Client: What is the target, and where does the binder sit?

Consultant: It is a peptidyl-prolyl cis-trans isomerase from Leyella lascolaii. The binder, an antibody Fv, covers its N-terminal helix and neighbouring strands and loops. All structures and binding outcomes here are computed predictions, not measurements.

Client: These are the sequences, numbered sequentially along each chain.

Target: MNRKEVYRRQNESFMARMADGEGVRELEGGVLYKVLAEGSGSVVAGPRSIVTVHYTGTLVSGTVFDDSRVRPCPEAFRVDTLIEGLRTALCHMRSGDRWQVFVPWQKGYGRKASGDIPGCSALVFDIELINVE

Starting binder: VH: DVQLQESGPSLVKPSQTLSLTCSVTGDSITRNYWSWIRKFPGNRLEYMGYVLVGGDSLYNPSLKSRISITRDTSKNQYYLDLNSVTTEDTATYYCANLPLQYWGQGTLVTVSA VL: DIVLTQSPATLSVTPGNSVSLSCRASQSVGSSLHWYQQKSHESPRLLIKAASTRMSGIPSRFSGSGSGTDFTLSINSVETEDFGMYFCQQSFFYPTTFGGGTKLEIK

Is binding enhanced by the heavy T30S + heavy D56L variant?

Consultant: No, it is predicted to be essentially unaltered. Heavy Leu56 gives up the aspartate's salt bridge to target Lys34 but nestles among target Met18, Gly21, Val24, Lys34 and Phe102. Heavy Ser30 loses a backbone hydrogen bond to target Arg98. The broader nonpolar contact may offset these losses. The starting design remains the baseline.

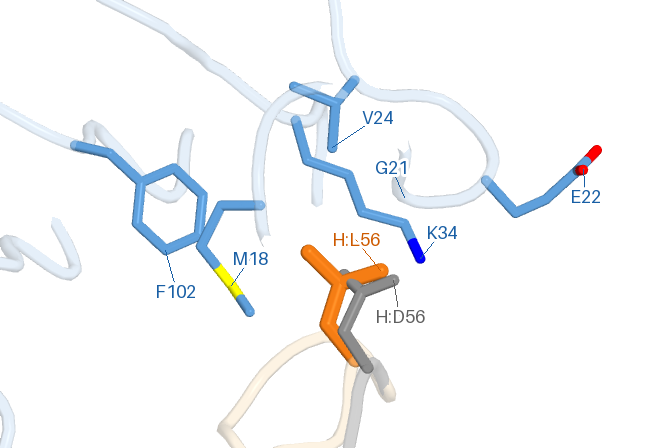
Heavy D56L near target Met18, Val24, Lys34 and Phe102, with the old side chain gray, the new one orange and target residues blue. In every panel, a dashed line is a polar contact in that particular model; the text counts only contacts that most of the models share.

Client: Would heavy G54S + light F93L hurt the binder's grip?

Consultant: Yes, it would weaken predicted binding. Heavy Ser54 keeps the backbone hydrogen bonds to target Lys34 and Gln100 and adds a side-chain bond to the latter, but heavy Leu52 loses its contact with target Phe14. Light Leu93 retains target Val6 while trading Arg3 for Tyr7 and Gln10 on the same helix. The lost packing may outweigh the gains.

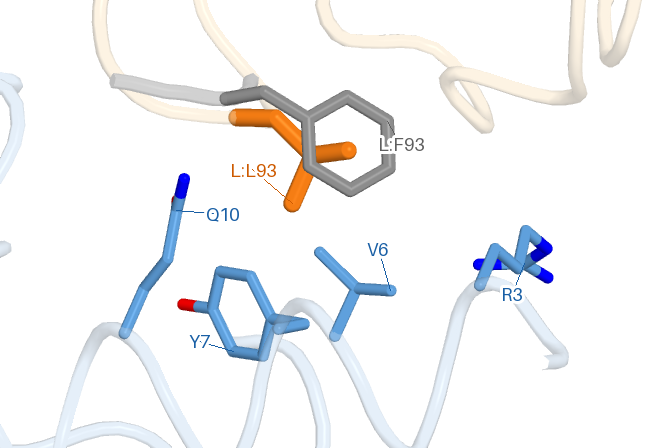
Light F93L beside target Arg3, Val6, Tyr7 and Gln10.

Client: Would heavy T30Q + light Q27E be a gain or a loss?

Consultant: A large predicted loss. Heavy Gln30 makes no lasting contact, forfeiting the backbone bond to target Arg98. Light Glu27 only grazes target Met1 and Arg3, so its new charge brings no compensating salt bridge.

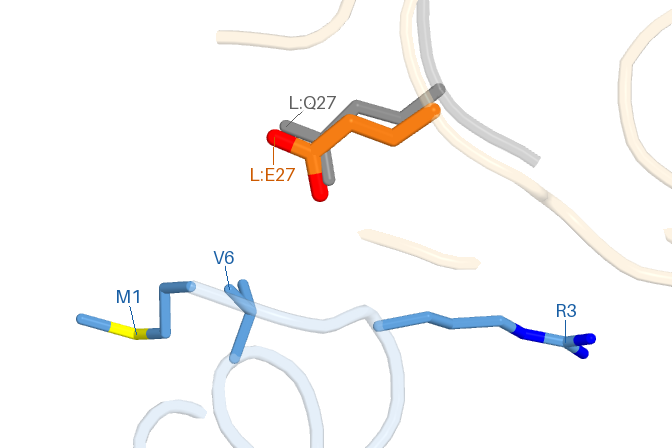
Light Q27E beside target Met1, Arg3 and Val6.

Client: How does heavy Y33I + light S28E + light S91N fare against the baseline?

Consultant: It fares better in the predictions and becomes the baseline. Light Asn91 hydrogen-bonds to the backbone of target Ser61, which the shorter serine hardly reaches. Light Glu28 keeps the backbone bond to target Arg3 but loses the packing there. Heavy Ile33 surrenders tyrosine's hydrogen bond to target Thr58 and most contact with Thr58 and Gly62. The new hydrogen bond may drive the gain, but no change is isolated.

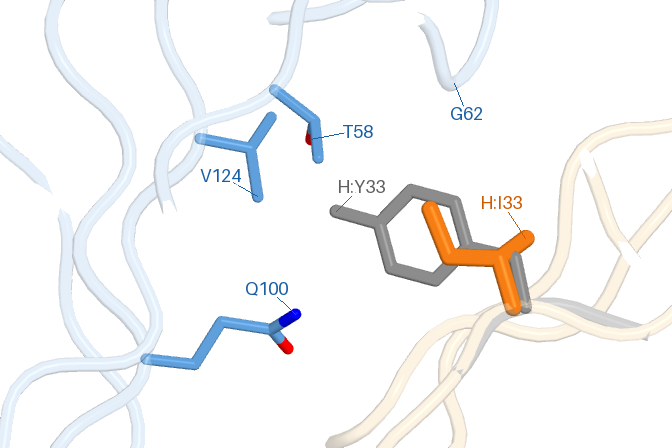
Heavy Y33I near target Thr58 and Gly62.

Client: What would you expect from heavy R31E + heavy D56R + light Y94T?

Consultant: Expect much weaker binding, with no reliably modelled complex. Heavy Glu31 could ease repulsion from target Arg69 and Arg98, but heavy Arg56 would put a positive charge where aspartate pairs with target Lys34. Replacing light Tyr94 might also disturb its backbone bond to target Gln10.

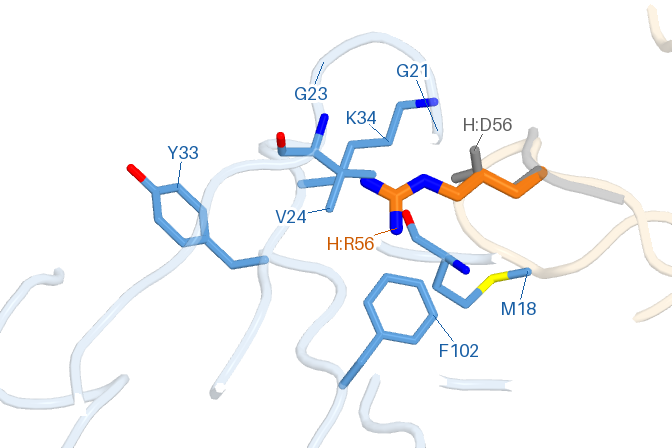
Heavy D56R overlaid on the baseline pose, near target Met18, Lys34 and Phe102.

Client: Choose one label for heavy G54T + light E28D: beneficial, detrimental, or neutral.

Consultant: Detrimental, by a wide predicted margin. Light Asp28 gains packing and a salt bridge with target Arg3. Heavy Thr54, however, rests against target Lys34 and Gln100 without glycine's backbone bonds. Its branched side chain probably keeps the loop from seating against the strands.

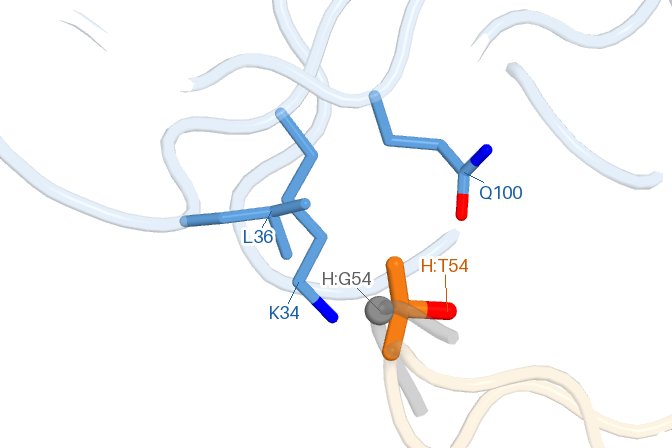
Heavy G54T beside target Lys34, Leu36 and Gln100.

Client: Is binding enhanced by heavy G54N + heavy L98N?

Consultant: No, it is predicted to be greatly diminished, and the binder's placement is uncertain. Heavy Leu98 only brushes target Ser61 and Gly62 in the baseline, so crowding of heavy Gly54's backbone bonds seems the likelier cause.

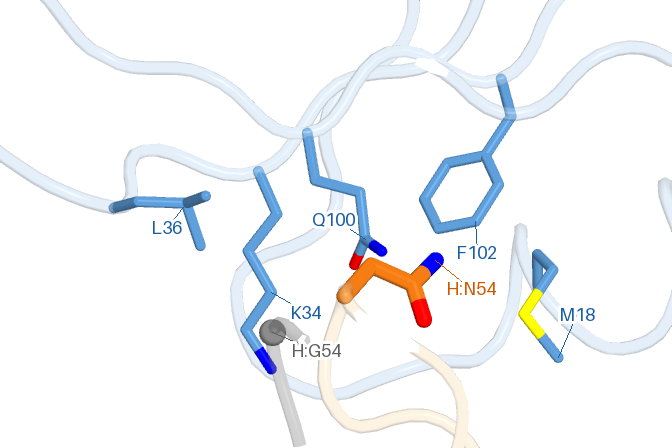
Heavy G54N overlaid on the baseline pose, near target Lys34, Leu36 and Gln100.

Client: Would heavy R31G + heavy D56Y hurt the grip?

Consultant: Yes, predicted binding weakens sharply, leaving no trustworthy pose. Heavy Gly31 removes a positive charge near the target's arginines but may loosen its loop. Heavy Tyr56 is bulky and cannot preserve the salt bridge to target Lys34. Since leucine is tolerated there, lost charge alone seems an insufficient explanation.

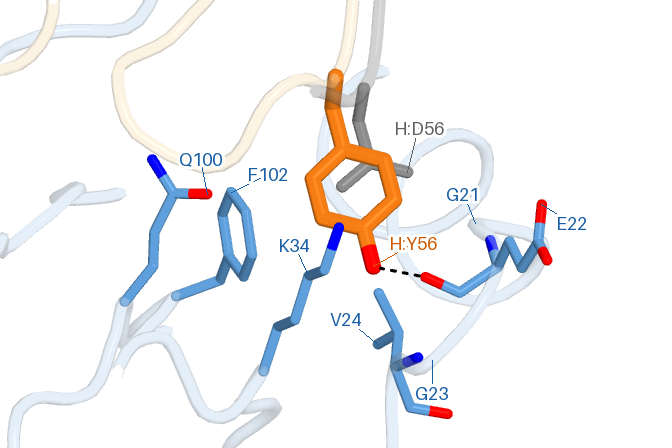
Heavy D56Y near target Val24, Lys34, Gln100 and Phe102.

Client: Would heavy R31Y + heavy G54W + light Y94M be a gain or a loss?

Consultant: A large predicted loss, with no dependable contacts to read. Heavy Trp54 plausibly cannot fit where glycine lies against target Lys34 and Gln100. Replacing heavy Arg31 near target Arg98, or light Tyr94 at target Gln10, may contribute.

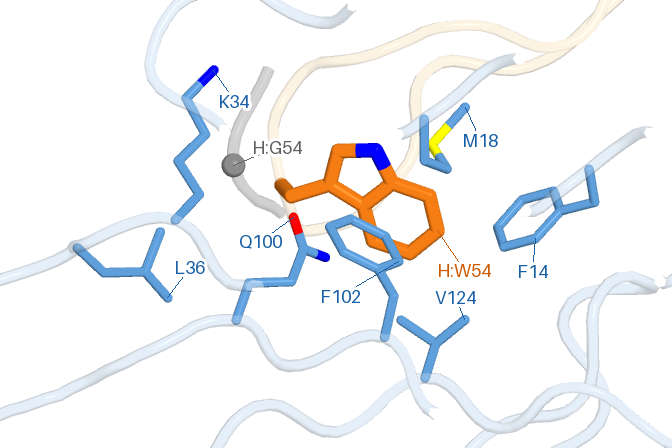
Heavy G54W overlaid on the baseline pose, near target Lys34, Gln100 and Phe102.

Client: How does heavy Y50L + light F93L fare?

Consultant: Far worse in the predictions, which settle on no clear arrangement. Heavy Leu50 lacks the hydroxyl that bonds to the backbone of target Val60. Light Leu93 lacks the ring lying against target Arg3, Val6 and Tyr7. Either aromatic could matter.

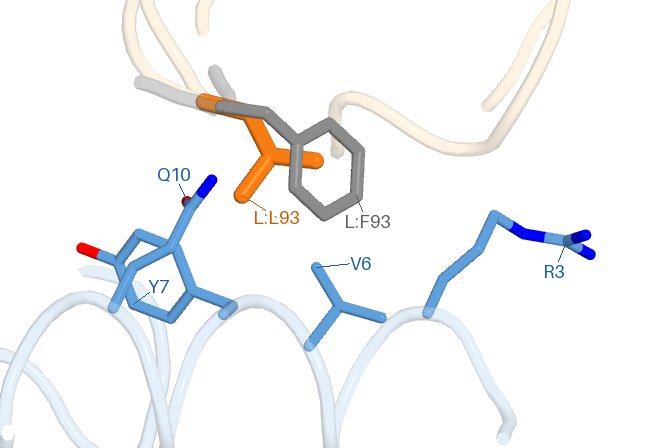
Light F93L near target Arg3, Val6, Tyr7 and Gln10.

Client: What would you expect from heavy G54L + heavy L58Y?

Consultant: Expect much weaker binding, with no convincing pose. Heavy Leu54 again adds bulk where the backbone approaches target Lys34 and Gln100, and heavy Tyr58 may fit target Phe14 less well than leucine does.

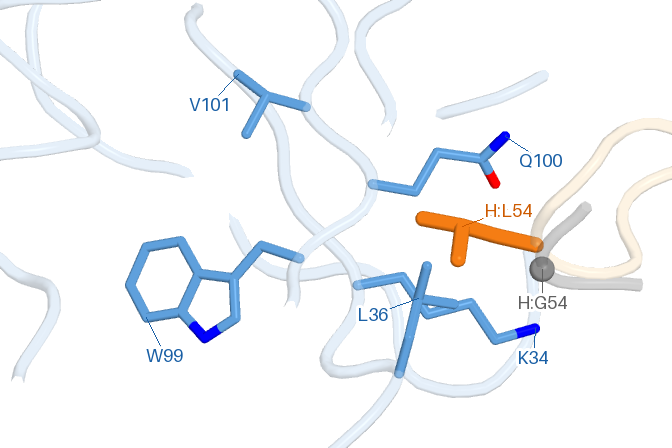
Heavy G54L overlaid on the baseline pose, near target Lys34, Leu36 and Gln100.

Client: Choose a label for heavy T30S + heavy V53P: beneficial, detrimental, or neutral.

Consultant: Beneficial in the predictions, so both changes join the baseline. Heavy Ser30 keeps the backbone bond to target Arg98 this time. Heavy Pro53 trades valine's packing against target Gln100 for glancing contact with target Leu36, Arg98, Gln100 and Asp126. The contacts do not explain the gain, though proline may steady the turn beside heavy Gly54.

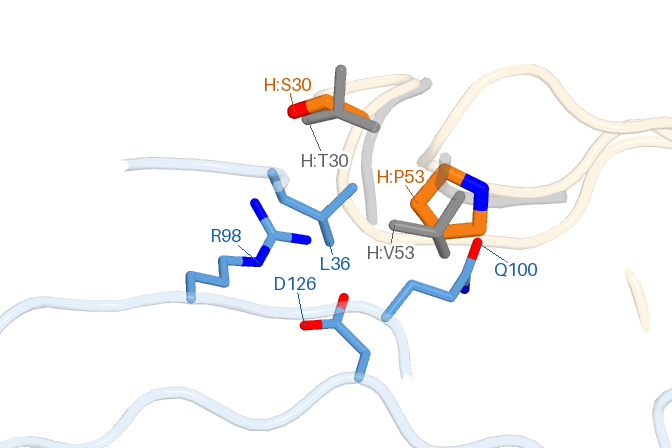
Heavy T30S + heavy V53P near target Leu36, Arg98, Gln100 and Asp126.

Client: Is binding enhanced by light Q27W + light S32A?

Consultant: Yes, predicted binding is enhanced, making this variant the new baseline. Light Trp27 lies against target Arg3 and Val6, whereas glutamine only skims Arg3; a broad ring plausibly suits this helix surface. Light Ala32, like the serine, forms no persistent contact. Heavy Leu98 now meets target Gly62, and light Asn91 swaps its hydrogen bond to target Ser61 for packing. Either change could contribute.

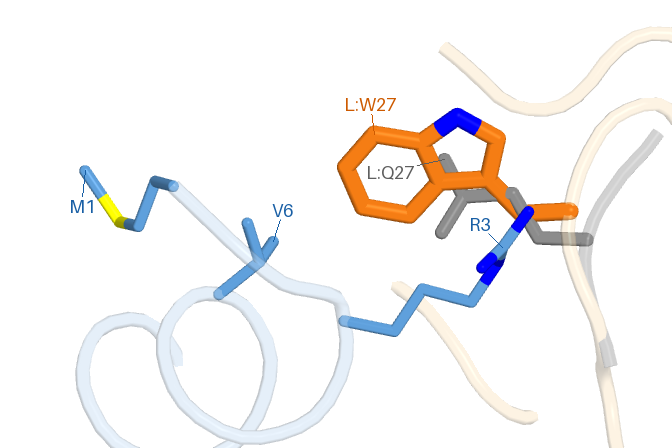
Light Q27W beside target Met1, Arg3 and Val6.

Client: Would heavy D56E + heavy S57R hurt the grip?

Consultant: No, predicted binding holds about steady, and the baseline stays. Heavy Glu56 keeps the contacts with target Lys34 and Met18, reaches target Val24 and Phe102, and hydrogen-bonds to target Gln100. Heavy Arg57 retains the backbone bond to target Arg17, but their like charges may cancel the benefit.

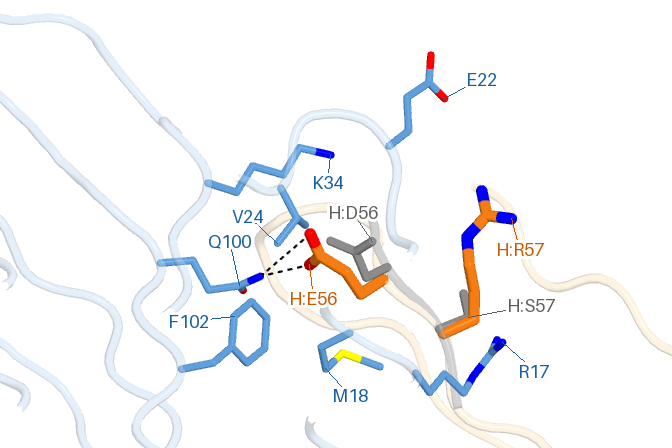
Heavy D56E + heavy S57R near target Arg17, Met18, Lys34 and Gln100.

Client: Would heavy L52D + light F92Y be a gain or a loss?

Consultant: A large loss in modelled binding, and no reliable complex emerges. Heavy Asp52 would probably bury a charge where leucine meets target Gln100 and Phe102. Light Tyr92 adds a hydroxyl that may not suit the contact with target Tyr7 and Pro118.

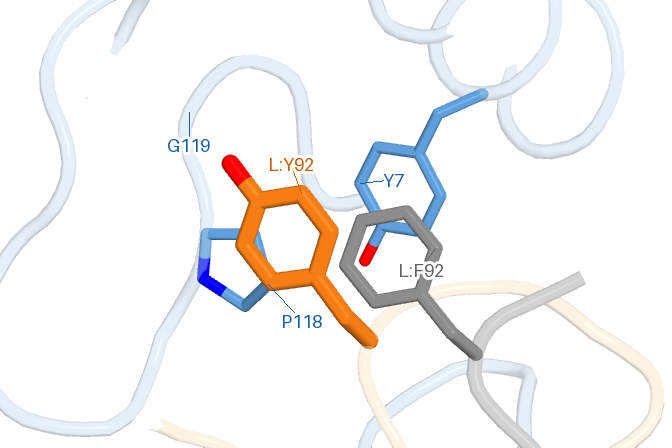
Light F92Y beside target Tyr7, Pro118 and Gly119.

Client: Which design is best overall?

Consultant: The one with heavy T30S + Y33I + V53P and light Q27W + S28E + S32A + S91N. It is predicted to bind far better than the start, with a confidently modelled interface.

Final binder: VH: DVQLQESGPSLVKPSQTLSLTCSVTGDSISRNIWSWIRKFPGNRLEYMGYVLPGGDSLYNPSLKSRISITRDTSKNQYYLDLNSVTTEDTATYYCANLPLQYWGQGTLVTVSA VL: DIVLTQSPATLSVTPGNSVSLSCRASWEVGSALHWYQQKSHESPRLLIKAASTRMSGIPSRFSGSGSGTDFTLSINSVETEDFGMYFCQQNFFYPTTFGGGTKLEIK

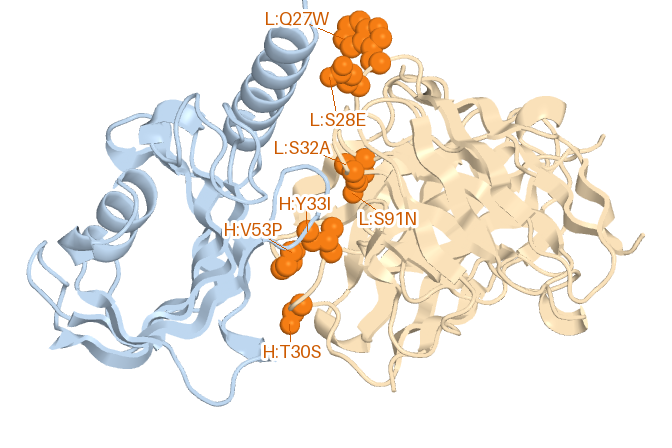
The final complex, with the target pale blue, the binder pale orange and changed side chains as orange spheres.

Client: What does this target want from a binder?

Consultant: Along the target's N-terminal helix, the predictions favor aromatics: light Trp27, Phe92 and Phe93, with light Tyr94 bonding through its backbone. At the strands, they favor heavy Gly54 for close backbone bonding, heavy Pro53 beside it, nonpolar heavy Leu52, and small heavy Ser30 or Thr30 at target Arg98. Heavy Asp56 pairs with target Lys34, though glutamate and leucine appear tolerated. Heavy Tyr50 and light Asn91 supply hydrogen bonds to the target loop from Val60 to Thr63.

The predictions disfavor variants with any of the side chains tried at heavy 54, arginine or tyrosine at heavy 56, aspartate at heavy 52, glutamine at heavy 30, or leucine at heavy 50 or light 93. These changes all come in combinations, so each preference remains an inference.